Side-chain edits in a nanobody against a PaaI family thioesterase

The target is a PaaI family thioesterase from Bacteroidales: MEEKEHIHYDQFAKNSGIKLVEAKNGEAIAKMEIRNMHLNGLNLVHGGALFTLADFTLGAAVNSLGGAHVTMSASIHYVKSAKEGTLIGISKQVSAGRTIATYDVEIRLEATNDLIAIVRGNSFKKS

The starting nanobody, numbered sequentially along its chain like the target, is: QVQLQESGGGLVQPGGSLRLSCAASGSTSRIHIMGWYRQVPGKERELVATIRGSIAYVFADSARGRFTISRGNAKNTVYLQMNNLKPEDTAVYYCWSLDYYDPLSDTWGQGTQVTVSS

Predicted complex (target, then binder):
Amino acid sequence: MEEKEHIHYDQFAKNSGIKLVEAKNGEAIAKMEIRNMHLNGLNLVHGGALFTLADFTLGAAVNSLGGAHVTMSASIHYVKSAKEGTLIGISKQVSAGRTIATYDVEIRLEATNDLIAIVRGNSFKKS
Amino acid sequence: QVQLQESGGGLVQPGGSLRLSCAASGSTSRIHIMGWYRQVPGKERELVATIRGSIAYVFADSARGRFTISRGNAKNTVYLQMNNLKPEDTAVYYCWSLDYYDPLSDTWGQGTQVTVSS
């Protein structure tokens, strides 16, 4: 089994409609079209859906450096609600050591560039 | 403050090419990402492509394989090379940038018109 193929095959992300725009040199951008499945009881994008996009984006970014990485910890701050359109996740590498990397991910609405959420996460290289 | 100035728009026939330029000035060391949006009157803006350092990200599906975003050497200038232009590429193209330190700060150019018609 090819490690790169296995790492990029994420059933939860796939079923959530997340698509990778590009991952290279330790950075990544991903997108997710908002569907009814993403909405909470107030018809706003579920906080979990936002986190899933951010976590996928972080994983794509760090795995573009090689190896297999898992998220060790992450915090999300919800800045603005969203209800329709396409969300984009934009990684920003804070640091990347041999074993631990730290990233910020900004979640934005594509059409308006509104900042929806900010995530800071740490990844751990499994080996 | 960052200021953005677009150039390179104009009228071109279907199948033609244009190269848009965006020159950034001011506090350019704060720029995280630069890129291009386009907007057809009466429709929402569409993110076309962005560049971080020298790494390009192309968003618009209709632009894949036809548009290339790149950065000028030693200058804070970003280019959008648009090849094999089609009438549906007709729009106002806006240069745009995100601040590295303040995620609520972005900058937009005034826009440059691209018109593809015979």

Every structure here, and every gain or loss in affinity, is a computational estimate, not a measurement.

The first mutant is D106T, in the nanobody's CDR3 loop, where Asp106 hydrogen bonds to the target's Asn113. Predicted affinity following D106T turns out higher, and the edit is kept. Thr106 only grazes the target's Arg108 and Asn113, while the nanobody's Pro103 gains contact with the target's Glu106. These contacts do not clearly explain the gain, though the aspartate's hydrogen bond seems dispensable.

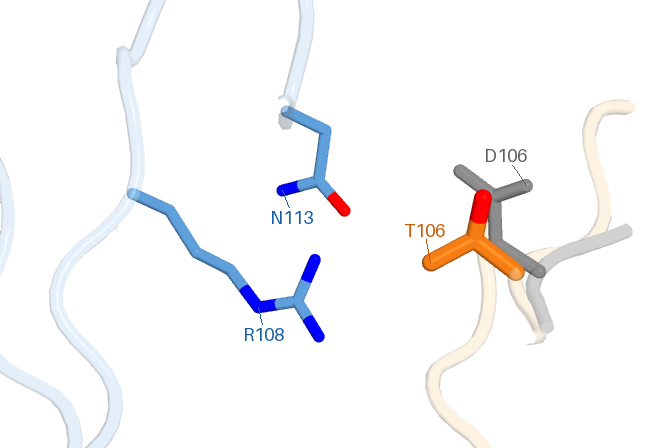
D106T beside the target's Arg108 and Asn113, with the old side chain gray, the new one orange and target residues blue. In every panel, a dashed line is a polar contact in that particular model; the discussion ignores those that don't recur across predictions.

F59Y adds a hydroxyl to Phe59 of CDR2, which rests on the target's Val21 and Ile29. The mutant's predicted affinity is down from that of the best design so far, which stays in place. Tyr59 makes no lasting contact with the target, and the nanobody's Arg45 loses the target's Ala111. The polar hydroxyl probably fits poorly at this hydrophobic patch.

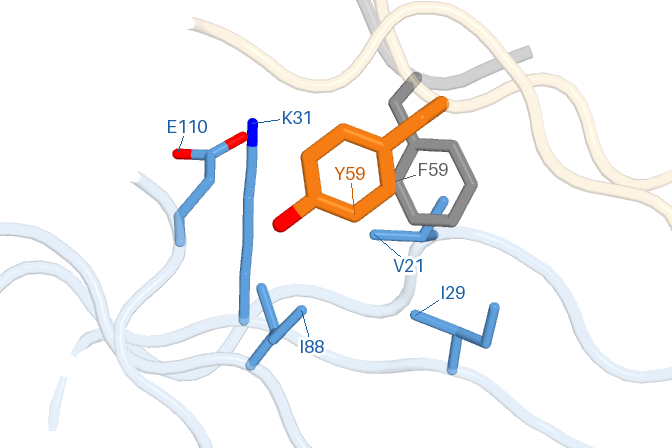
F59Y with the target's Val21, Ile29, Lys31, Ile88 and Glu110.

W96R replaces Trp96 of CDR3, which lies against the target's Asn113. Checked in silico, it looks like a major downgrade and is dropped. No reliable bound arrangement emerges, so any explanation is tentative. Arginine gives up a broad, rigid ring and may bring a positive charge too near the target's Arg108.

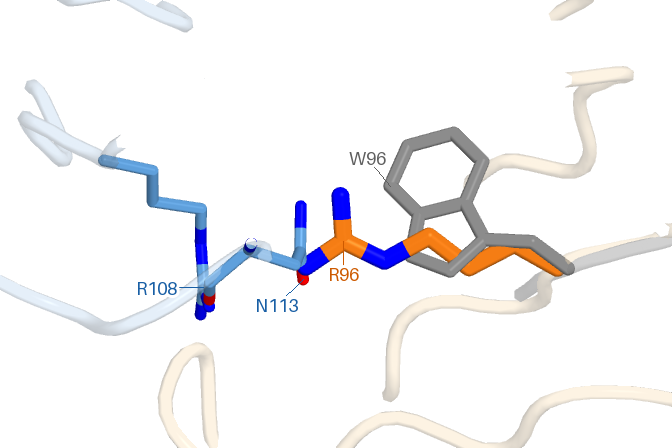
W96R laid onto the earlier design's pose, with the target's Arg108 and Asn113.

L98H changes Leu98 of CDR3, which packs against the target's Arg108. Predicted affinity turns out far lower, and leucine stays. The complex cannot be modelled with confidence. Leucine may suit the hydrocarbon stretch of the arginine side chain in a way that a polar ring does not.

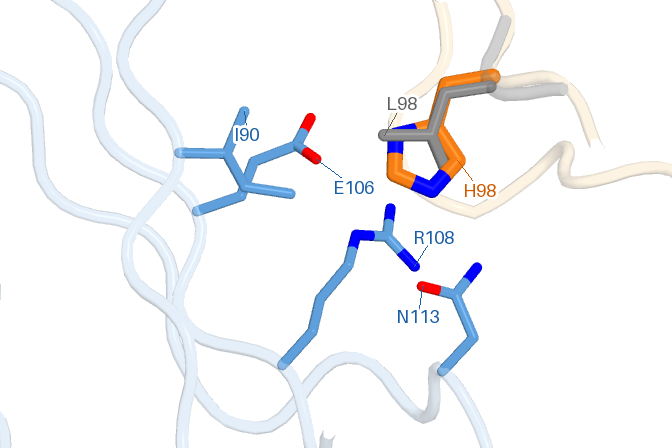
L98H with the target's Ile90, Glu106, Arg108 and Asn113.

Y100V alters Tyr100 of CDR3, which leans on the target's Lys92 and hydrogen bonds to it through its own backbone. Computed affinity is sharply down, so the edit is discarded. The mutant has no dependable placement on the target. A short, branched valine probably cannot cover the lysine as a ring does, and it may also disturb the loop's shape.

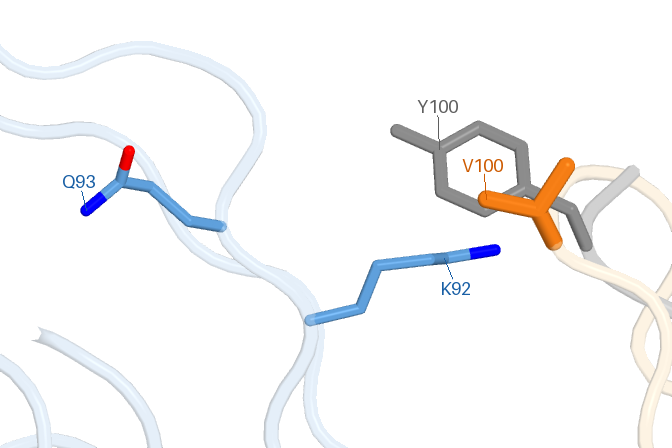
Y100V with the target's Lys92 and Gln93.

L104Y enlarges Leu104 of CDR3, which touches the target's Leu115. In silico this looks like an upgrade, and D106T/L104Y becomes the best design so far. Tyr104 keeps Leu115 and also reaches Val79 and Ile118, so the ring probably helps by covering more of a hydrophobic patch. Elsewhere, the nanobody's Tyr100 gains a hydrogen bond to the backbone of the target's Gln93, and its Ile55 takes over from Tyr57 against the target's Glu22. Its Arg45 and Leu47 lose a contact with the target's Ala111 and a hydrogen bond to Glu110, respectively.

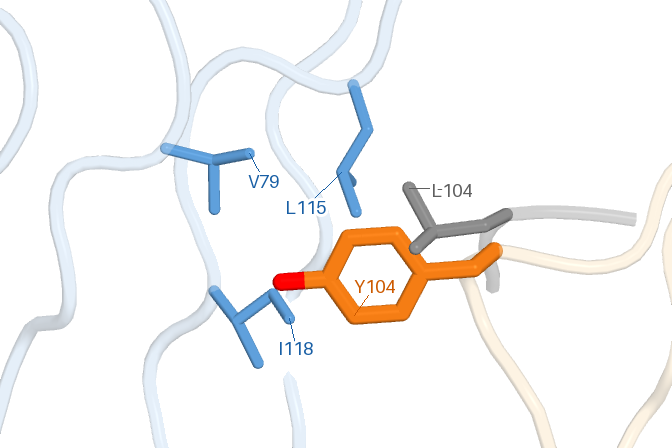
L104Y with the target's Val79, Leu115 and Ile118.

L98K returns to the CDR3 leucine that rests on the target's Arg108. Predicted affinity following L98K turns out far lower, and the edit is left behind. Again the bound arrangement is uncertain. Repulsion from Arg108 could contribute, but since histidine also fares badly, the simpler inference is that this position needs a nonpolar side chain.

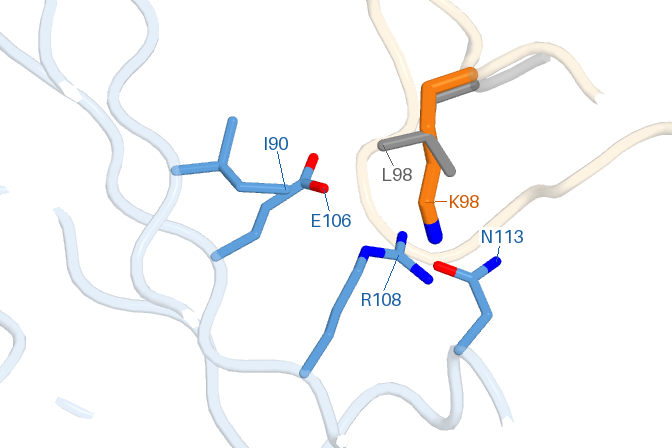
L98K laid onto the earlier design's pose, with the target's Ile90, Glu106, Arg108 and Asn113.

R52W replaces Arg52 of CDR2, which packs and forms a salt bridge with the target's Glu27 and hydrogen bonds to the backbone of Ala28 and Ser91. Modelled affinity is down, and the edit is not kept. Trp52 lies against Glu27 and Ile29 but makes none of those polar links, although the nanobody's Thr106 gains a hydrogen bond to the target's Asn113. The bulky ring probably offers too little in return for leaving the target's backbone without a partner.

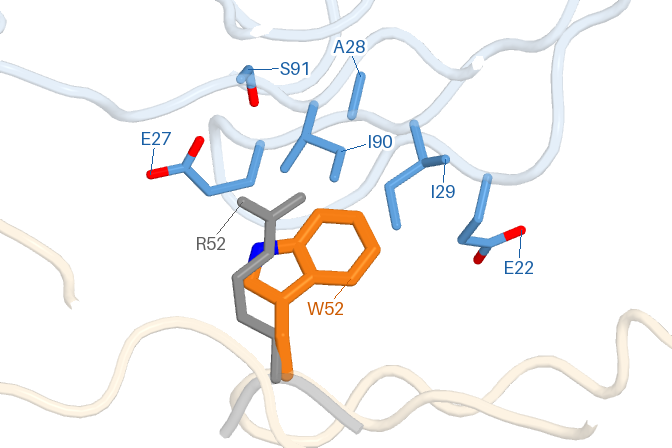
R52W with the target's Glu22, Glu27, Ala28, Ile29, Ile90 and Ser91.

Y101T shrinks Tyr101 of CDR3, which only brushes the target's Lys92. Checked in silico, it looks like a severe downgrade and is set aside. No trustworthy complex is predicted, which the loss of so faint a contact does not explain. Tyr101 may instead help hold CDR3 in shape.

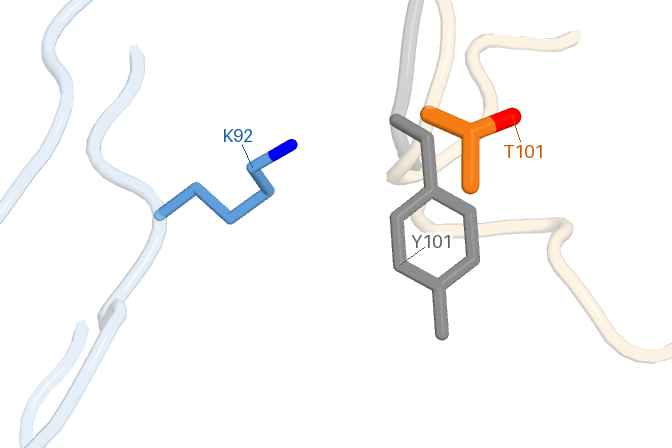
Y101T with the target's Lys92.

H32F changes His32 of CDR1, which sits against the target's Lys92. Predicted affinity turns out higher, and the edit joins D106T/L104Y in the best design so far. Phe32 touches Ile90 as well as Lys92, and a nonpolar ring plausibly suits both the isoleucine and the lysine's carbon chain. Elsewhere, the nanobody's Thr106 hydrogen bonds to the target's Asn113, its Tyr57 displaces Ile55 at the target's Glu22, and its Tyr104 loses the target's Ile118.

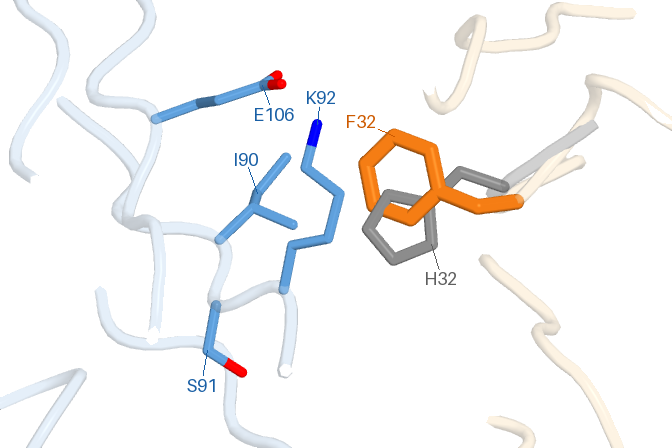
H32F with the target's Ile90, Ser91, Lys92 and Glu106.

Y100R revisits Tyr100, which now bonds to the backbone of the target's Gln93 in addition to its packing and backbone hydrogen bond with Lys92. Computed affinity is down, so tyrosine stays. Arg100 keeps only the bond from its own backbone to Lys92. The lost packing and Gln93 bond probably account for the drop, perhaps along with a positive charge beside the lysine.

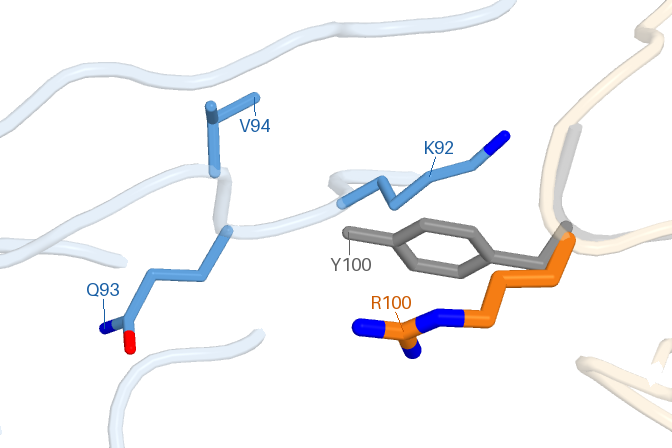
Y100R with the target's Lys92, Gln93 and Val94.

W96S puts a small polar residue in place of the CDR3 tryptophan that lies on the target's Asn113. In silico it looks like a downgrade, and it is dropped. Ser96 hardly reaches Asn113. The nanobody's Arg45, Thr106 and Trp108 gain packing contacts, but its Tyr37, Tyr100 and Thr106 lose hydrogen bonds to the target. Taken with W96R, this suggests that the large ring helps seat the surrounding interface.

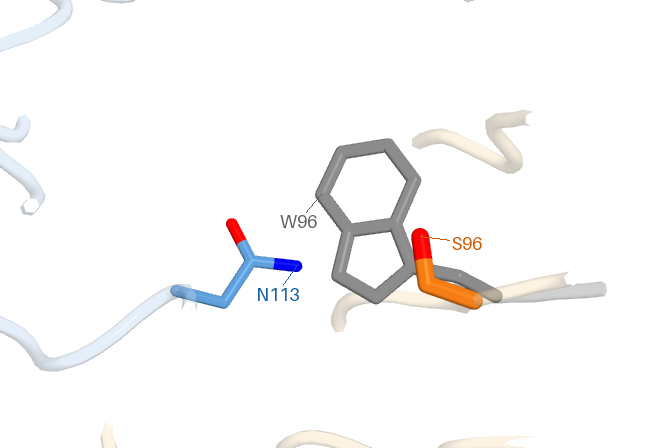
W96S with the target's Asn113.

Y100K places lysine at the tyrosine that engages the target's Lys92 and Gln93. Predicted affinity following Y100K turns out lower, and the best design so far is unchanged. Like arginine, Lys100 retains only its backbone hydrogen bond to Lys92. Valine, arginine and lysine all lack the ring, which points to aromatic packing as the likely need here.

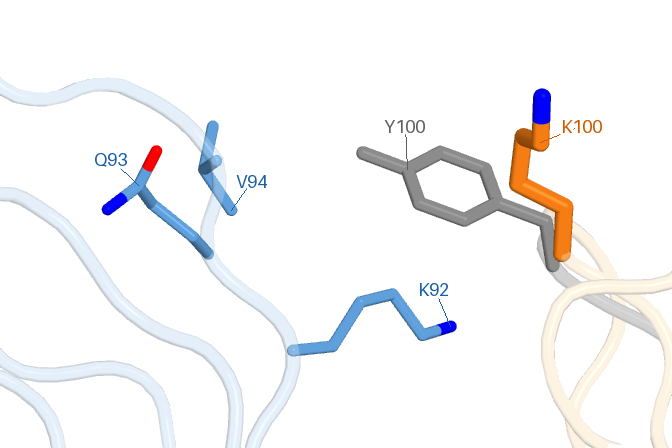
Y100K with the target's Lys92, Gln93 and Val94.

F32W enlarges Phe32 of CDR1, which rests on the target's Ile90 and Lys92. Modelled affinity is down, and phenylalanine is retained. Trp32 keeps both contacts and adds Ser91 and Glu106, but the nanobody's Glu44 and Ile55 lose touch with the target's Ala111 and Asn25, respectively. The larger ring may nudge the whole nanobody out of position, so that a local gain costs contacts elsewhere.

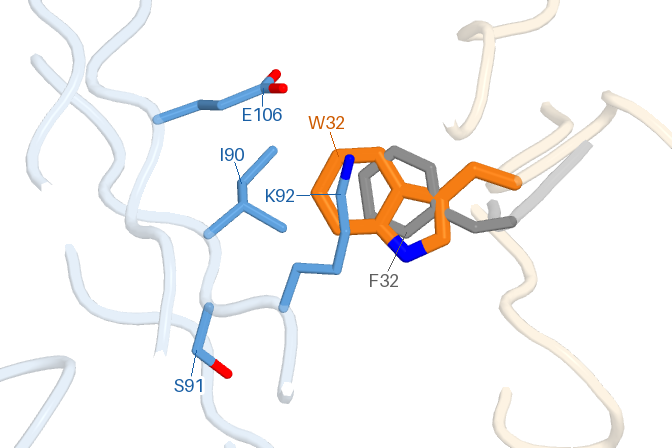
F32W with the target's Ile90, Ser91, Lys92 and Glu106.

F59L swaps the CDR2 ring on the target's Val21 and Ile29 for an aliphatic side chain. Checked in silico, it looks like a downgrade and is not carried forward. Leu59 reaches only Val21, which the neighbouring Tyr57 no longer touches. Together with F59Y, this suggests that the position needs both the reach and the nonpolar tip of phenylalanine.

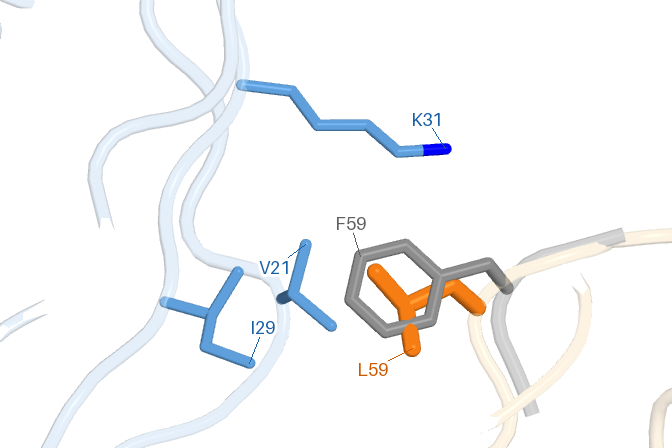
F59L with the target's Val21, Ile29 and Lys31.

R52H replaces the CDR2 arginine that pairs with the target's Glu27 and bonds to the backbone of Ala28 and Ser91. Predicted affinity turns out higher, and the edit is kept. His52 gives up the salt bridge and the Ala28 bond, but it packs against Glu27 and Ile29 and still hydrogen bonds to the Ser91 backbone. The nanobody's Phe32, Ile33 and Ser54 gain contacts with the target's Glu106, Ile90 and Lys24, respectively, while its Ile55 and Tyr57 lose some. Tryptophan has the same packing partners without the Ser91 bond, so a compact ring that keeps this bond seems to matter more than the salt bridge.

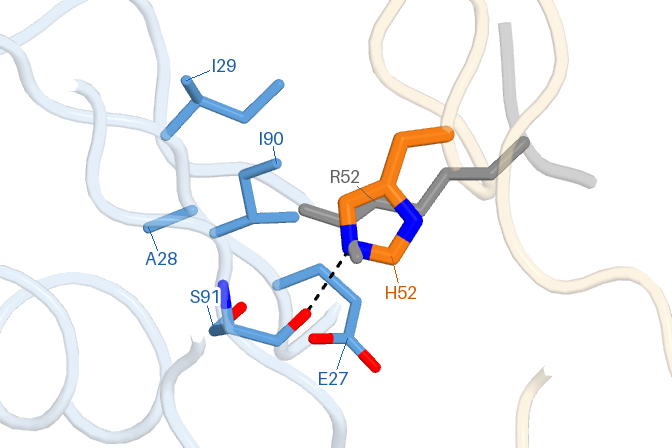
R52H with the target's Glu27, Ala28, Ile29, Ile90 and Ser91.

The best design overall is H32F/R52H/L104Y/D106T, which has a confidently modelled interface and is predicted to bind far better than the starting nanobody.

Its sequence is: QVQLQESGGGLVQPGGSLRLSCAASGSTSRIFIMGWYRQVPGKERELVATIHGSIAYVFADSARGRFTISRGNAKNTVYLQMNNLKPEDTAVYYCWSLDYYDPYSTTWGQGTQVTVSS

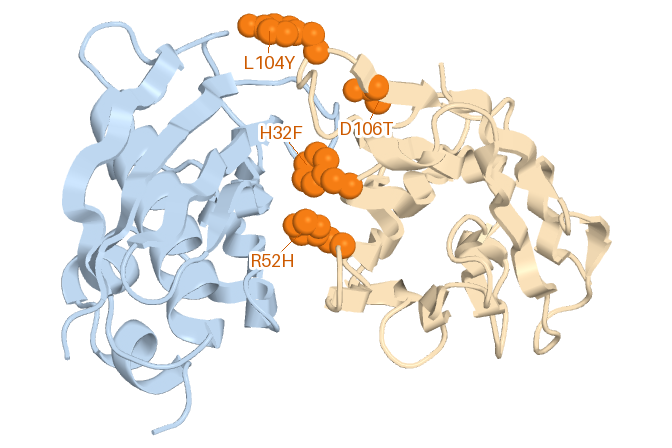
The final complex, with the target pale blue, the nanobody pale orange and the side chains that differ from the start as orange spheres.

For this target, the predictions favor rings and nonpolar side chains laid across its strands and adjoining loops, anchored by hydrogen bonds to its backbone. In CDR3 they favor Trp96 near the target's Asn113, Leu98 on Arg108, Tyr100 at Lys92 and Gln93, and Tyr104 on Val79 and Leu115. The nanobody's Tyr101 is worth keeping despite its slight contact, and threonine is preferred to aspartate at position 106. In CDR1 and CDR2 they favor Phe32 on the target's Ile90 and Lys92, a compact hydrogen-bonding His52 at Ser91, and Phe59 on Val21.

The predictions argue against positive charges at nanobody positions 96, 98 and 100, near the target's Arg108 and Lys92, and against histidine at 98. They also disfavor small residues at 96, 100 and 101, tryptophan at 32 or 52, and tyrosine or leucine at 59.